Editing a nanobody against a DUF2283 domain-containing protein

The target was a DUF2283 domain-containing protein: MVVFMKIEYSQDADVLIIRLRDDEVVDSVDLGEGVIAHLNEKGEVVEIEILDASKSVDFRELVLRIPSGVVA

The starting nanobody, numbered sequentially, was: QVQLQESGGGLVQAGGSLRLSCAASGQTLYDYNMGWFRQAPGKEREFVALIRGRTGYTYYADSVQGRFTISRDNAETTVYLQMNSLKPEDTAVYYCAAYGGSSYFSPDNKDYWGQGTQVTVSS

Backbone model:
């Protein structure tokens, strides 16, 4: 089973990682406020890294809303 | 299995400099963020600096920007933290870490930590 979206939290580092693609990171862009986008050769976002995540994200609840009928 | 070992800590006067080293053994960490974190007594561990594996991208906490420099050797097995213009508030145990591996499908995508090295900055 291949999963294209993965959300991981490193409690010891307080870093939230959102992986969007299974691809190699070749570049990075500082989005500000401790948020970094990591990009592949095409310039697409592979991974978003959020530093000091507990100070900007409430981990008590995660809500995902995916419209039904959009996924084939 | 990866092991990380820090060295280079010590006592230094305010305004002084230290260079920390973090040696990785076991396997290369090309795809990992390598970084430094620190923890003062009674405080939470905080981010200091990172260097991304293959790209060499660096990022710094605001509190150390312009004073600290993260780098690595050509073999990519040792990461350095050059600490200049040290202040008493930089006093902490400094930890080296490897985190944020690139494998979406591997159960071994986990963080690795050294045991820490003490840095004490006297006023």
């Amino acid at each position: 089973m291949v999963v294209f979206m993965k959300i991981e939290y490193s409690q010891d580092a307080d870093v939230l990682i959102i992986r969007l693609r299974d691809d190699e990171v070749v570049d990075s862009v500082d989005l500000g406020e401790g948020v970094i986008a990591h990009l592949n050769e095409k310039g697409e976002v592979v991974e978003i890294e959020i530093l000091d995540a507990s100070k900007s994200v409430d981990f008590r609840e995660l809500v995902l809303r995916i419209p039904s009928g959009v996924v084939a | 299995q990866v092991q990380l070992q820090e060295s280079g800590g010590g006592l230094v006067q305010a305004g002084g400099s230290l260079r920390l080293s973090c040696a990785a053994s076991g396997q290369t960490l090309y795809d990992y963020n390598m970084g430094w974190f620190r923890q003062a007594p009674g405080k939470e561990r905080e981010f200091v600096a990172l260097i991304r594996g293959r790209t060499g991208y660096t990022y710094y906490a605001d509190s150390v920007q312009g004073r600290f420099t993260i780098s690595r050797d050509n073999a990519e097995t040792t990461v350095y933290l050059q600490m200049n213009s040290l202040k008493p508030e930089d006093t902490a145990v400094y930890y080296c870490a490897a985190y944020g591996g690139s494998s979406y499908f591997s159960p071994d995508n986990k963080d690795y930590w050294g045991q820490g090295t003490q840095v004490t900055v006297s006023s």

All structures and binding outcomes here were computed, and none was measured.

The first mutant changed L to F at position 50 in the binder's CDR2, where leucine lay against target L51. The edit was predicted to enhance affinity over the starting design, and this became the current lead. F50 reached target I36 and E49, probably because the larger ring filled the space better.

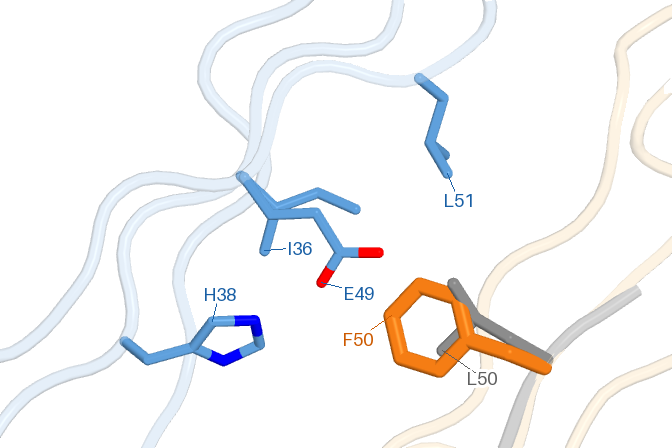
L to F at position 50, with the old side chain gray, the new one orange, and target I36, H38, E49 and L51 blue. Each close-up shows one of several predicted models, with close polar atoms joined by dashes; the text counts only contacts that most of the models share.

Next came Y to E at position 57 in CDR2, whose ring rested on target S28 and I36. In predicted binding, this was a large step backward from the current lead. No reliable pose emerged, but a carboxylate plausibly made a poor partner for hydrophobic I36.

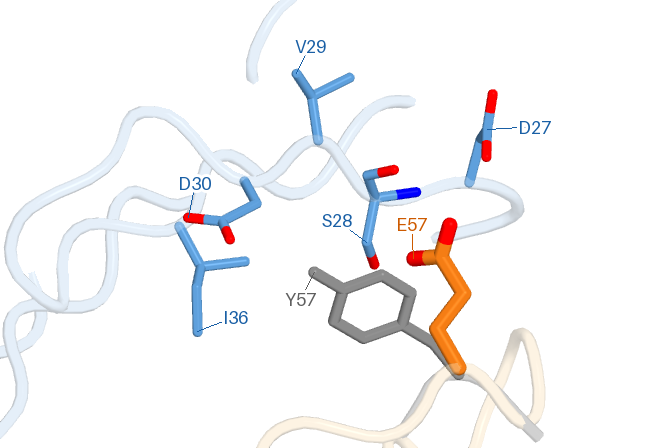
Y to E at position 57, overlaid on the earlier pose, with target S28, D30 and I36.

Another mutant combined F to I at position 50 with Y to W at position 59 in CDR2. F50 had touched target I36 and E49, while Y59 met target D30, I36 and L51 and hydrogen-bonded to the G34 backbone. Modelled binding diminished sharply. The complex could not be placed confidently, and either change of shape might have spoiled the fit around I36.

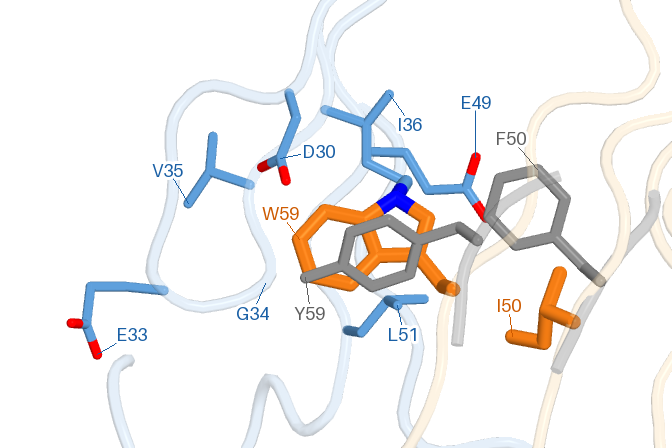
F to I at position 50 and Y to W at position 59, with target G34, I36, E49 and L51.

N to G at position 33 replaced a CDR1 residue that hydrogen-bonded to target E49. It was predicted to reduce affinity greatly. There was no trustworthy pose, though glycine could have both forfeited that bond and loosened the loop.

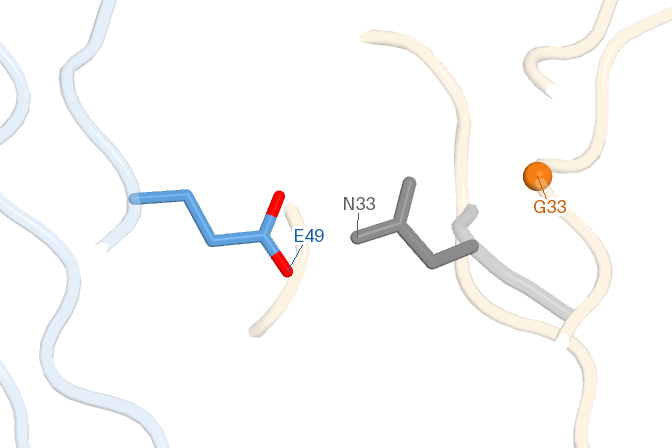
N to G at position 33, with target E49.

Y to I at position 59 came with Y to N at position 104. Y59 covered the patch around target I36, while Y104 in CDR3 contacted target K6, R19 and D22. For computed binding, this was a major setback, and the current lead stayed. With no dependable pose, lost aromatic packing at either site was only a guess.

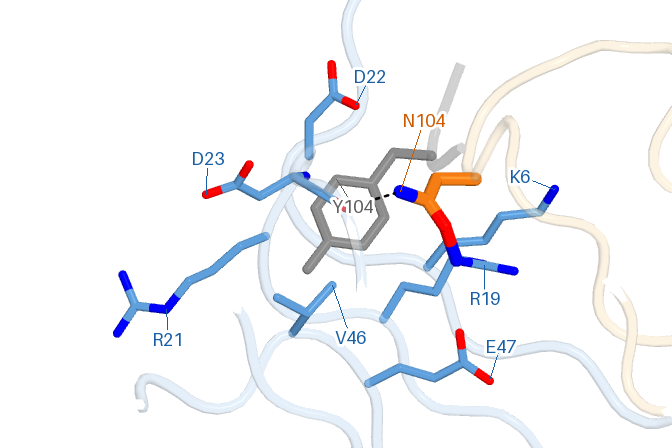
Y to N at position 104, with target K6, R19 and D22.

The next mutant paired Y to F at position 57 with D to N at position 111 in CDR3. Y57 lay on target S28 and I36, and D111 hydrogen-bonded to target S10. Predicted binding was greatly enhanced, and both edits were carried forward. F57 kept the same partners, while N111 retained S10 and added a hydrogen bond to target D12, as did binder W113. Shedding a hydroxyl near I36 or a negative charge near D12 could each have helped.

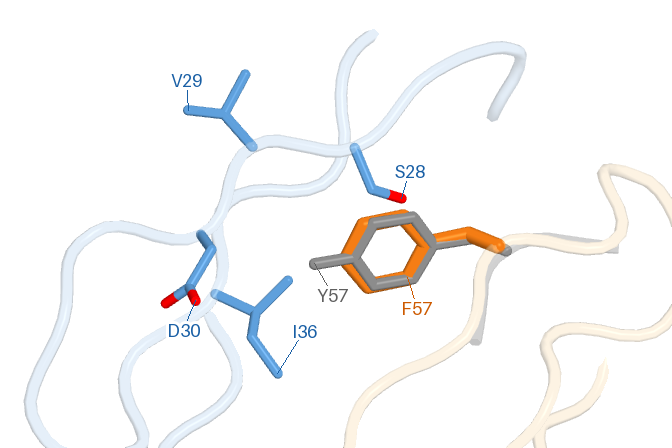
Y to F at position 57, with target S28 and I36.

Y to V at position 30 altered a CDR1 residue that only grazed target E24. It was predicted to preserve affinity and was not adopted. Valine made no lasting contact, suggesting that this position had contributed little.

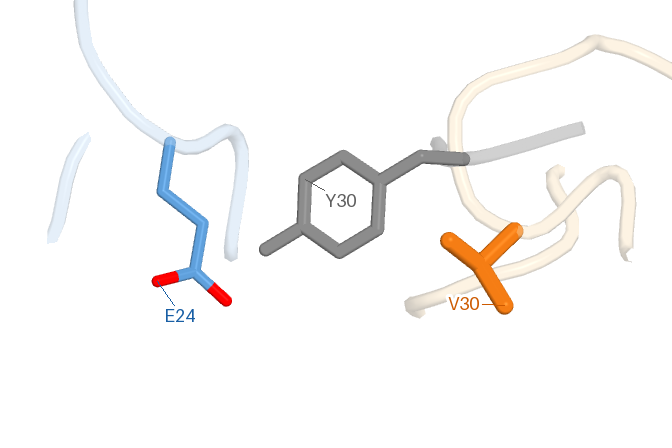
Y to V at position 30, with target E24.

N to R at position 33 was tried with F to R at position 105 in CDR3. N33 hydrogen-bonded to target E49, and F105 leaned on target D22. In modelled binding, the pair was an improvement and became the current lead. R33 formed salt bridges with target E47 and E49 and a hydrogen bond to H38, while R105 paired with target D22. Matching these acidic residues apparently outweighed placing R33 near the target's positive R19 and losing hydrogen bonds from binder Y59 and Y99.

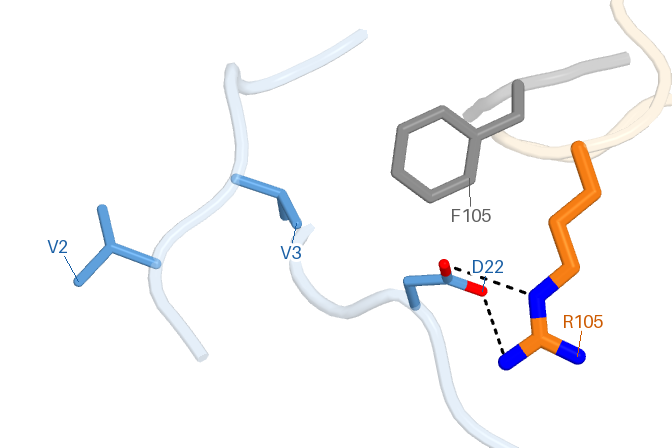
F to R at position 105, with target V2, V3 and D22.

Then came F to L at position 57, where the ring sat against target S28 and I36. Expected binding diminished. Leucine touched target D27 instead, suggesting that hydrophobicity without the ring's reach toward I36 was insufficient.

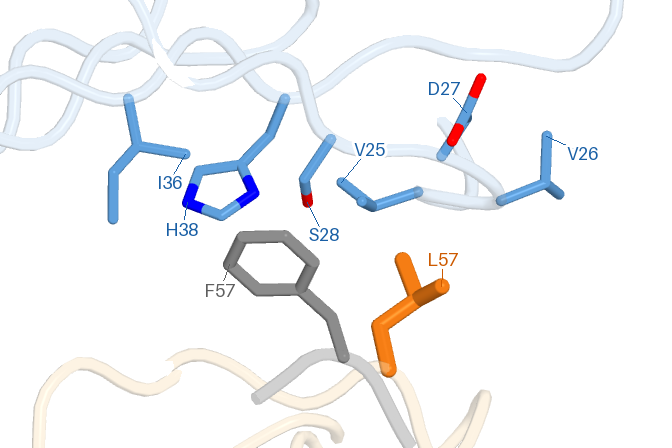
F to L at position 57, with target D27, S28 and I36.

T to M at position 55 in CDR2 accompanied G to A at position 101 in CDR3. T55 touched target V25 and V26, and G101 brushed target R19. The mutant was predicted to preserve affinity, so the current lead stood. M55 met target V26 and D27, with a backbone hydrogen bond to V26, while A101 found no stable partner. Losses elsewhere may have offset the new contacts.

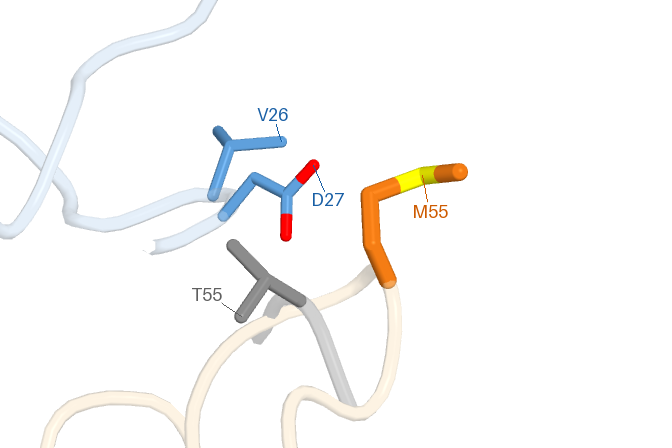
T to M at position 55, the old binder overlaid on the new pose, with target V26 and D27.

R to T at position 52 changed a CDR2 residue that contacted target V25 and H38 and formed a salt bridge with E47. In predicted binding, it was a step backward. Threonine only skimmed target S28 and H38, probably lacking the length and charge to engage E47.

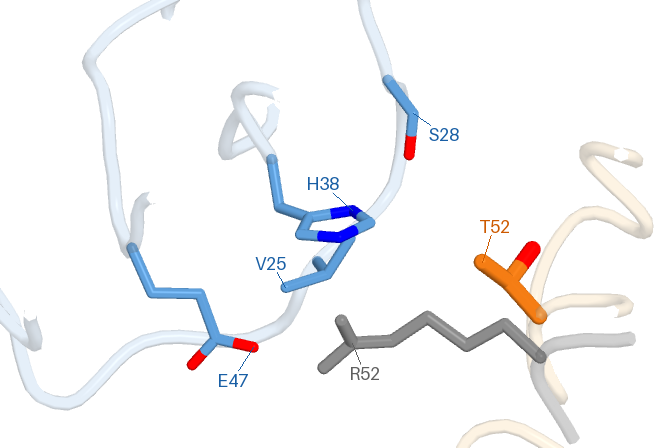
R to T at position 52, with target V25, S28, H38 and E47.

T to M at position 55 returned alongside N to R at position 109 in CDR3. T55 rested on target V25 and V26, and N109 scarcely reached target E8. Computed binding was preserved, and neither edit was kept. M55 again met target V26 and D27, and R109 formed a salt bridge with E8. Binder S102 lost its own bond to E8, so one interaction may simply have replaced another.

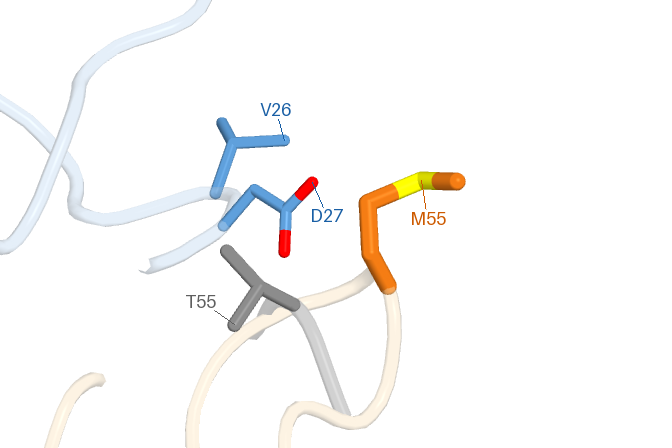
T to M at position 55, the old binder superposed on the new pose, beside target V26 and D27.

R to N at position 33 was combined with S to G at position 102 in CDR3. R33 engaged target H38, E47 and E49, while S102 hydrogen-bonded to target E8 and R19. Compared with the current lead, the pair was predicted to reduce affinity greatly. N33 held only E49, and G102 hardly touched R19. Weakening both polar networks was the likely cause, though their shares could not be separated.

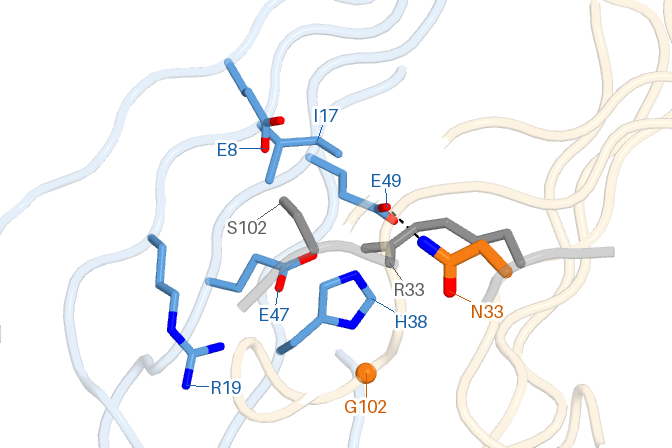
R to N at position 33 and S to G at position 102, with target E8, R19, H38, E47 and E49.

R to Y at position 105 came with N to L at position 111. R105 had a salt bridge to target D22, and N111 hydrogen-bonded to target S10 and D12. For modelled binding, this was a step down. Y105 and L111 still touched D22 and D12 respectively, but packing seemingly could not replace the polar bonds.

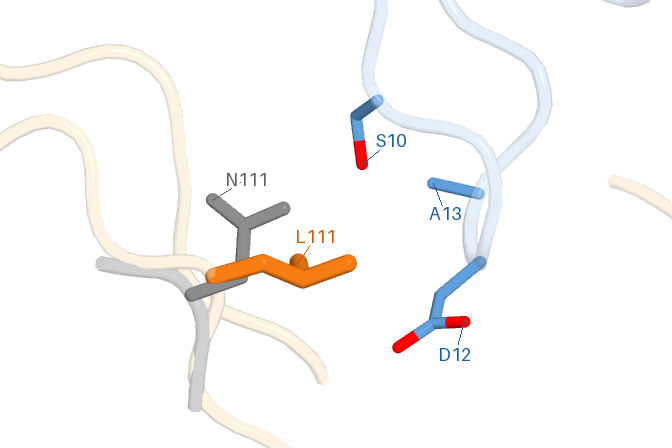
N to L at position 111, with target S10, D12 and A13.

The same partners of target D22, S10 and D12 were then changed by R to F at position 105 and N to D at position 111. Predicted binding was preserved, and the current lead remained. F105 moved against target E24, and D111 kept the S10 bond. Tolerating both original residues hinted that F57 and R33 mattered more in the earlier paired gains, although neither edit was tested alone.

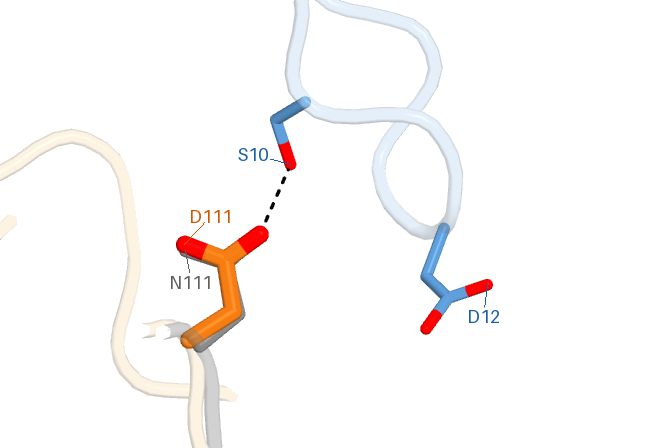
N to D at position 111, with target S10 and D12.

S to G at position 103 changed a CDR3 residue whose backbone hydrogen-bonded to target K6. It was predicted to leave affinity about the same and was not retained. Glycine kept that bond, which presumably needed no side chain.

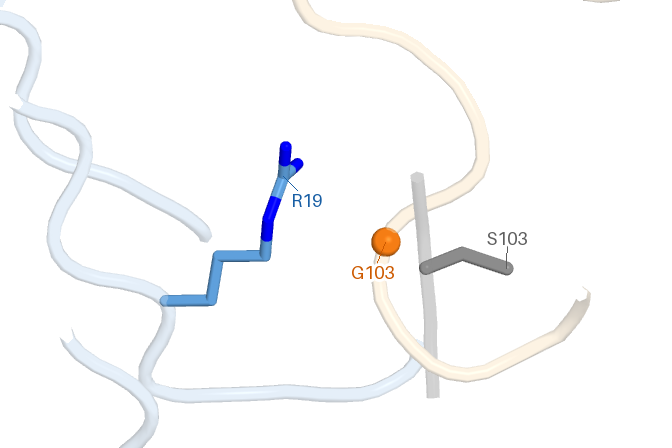
S to G at position 103, with target R19.

S to R at position 103 was paired with P to A at position 107, also in CDR3. S103 bonded to target K6, while P107 had no persistent partner. In expected binding, this was a step backward. R103 lost the K6 bond and only brushed target E24, A107 stayed out of contact, and binder S102 lost hydrogen bonds to target E8 and R19. Either the bulky arginine or the missing proline may have reshaped the loop.

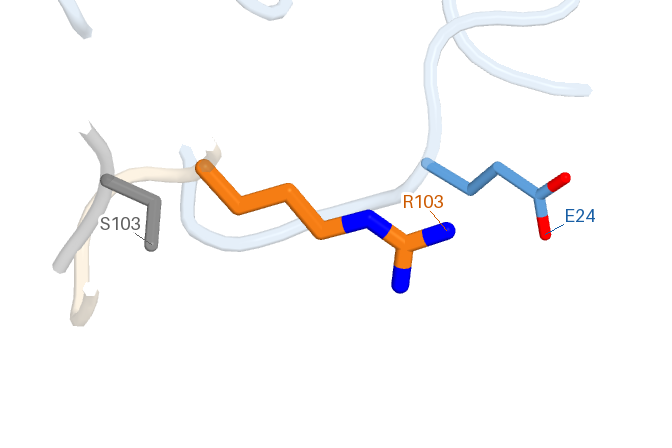
S to R at position 103, with target E24.

The best design overall came from the eighth mutant. It carried N to R at position 33, L to F at position 50, Y to F at position 57, F to R at position 105 and D to N at position 111. It was predicted to bind far better than the start, with moderate confidence in the modelled interface.

Its sequence was: QVQLQESGGGLVQAGGSLRLSCAASGQTLYDYRMGWFRQAPGKEREFVAFIRGRTGFTYYADSVQGRFTISRDNAETTVYLQMNSLKPEDTAVYYCAAYGGSSYRSPDNKNYWGQGTQVTVSS

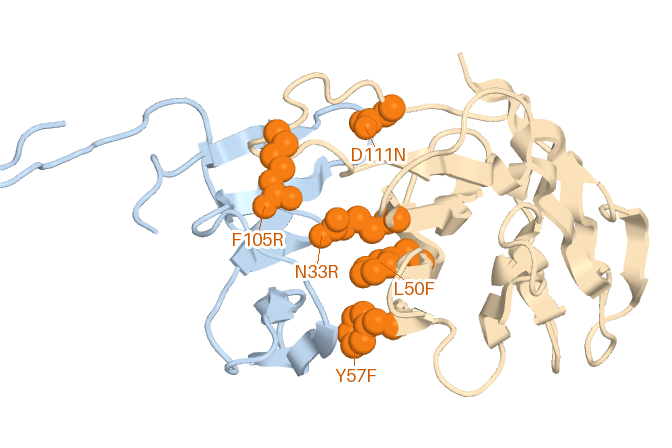
The whole final complex, with the target pale blue, the binder pale orange and the side chains that differ from the start as orange spheres.

For this target, the predictions favored aromatic binder residues F50, F57 and Y59 over the patch around target I36 and L51, and long, positive R33 and R52 facing target H38, E47 and E49. In CDR3, they favored keeping S102 beside target E8 and R19, Y104 against target R19 and D22, and a hydrogen-bonding N or D at position 111 near target S10, although that evidence came from combined edits. Binder positions 30, 55, 101 and 109 tolerated the substitutions tried, and position 105 accepted R or F. The predictions argued against an acidic or aliphatic residue at position 57, glycine at 33, a short neutral side chain at 52, and combinations that disturbed the hydrogen bonds of CDR3.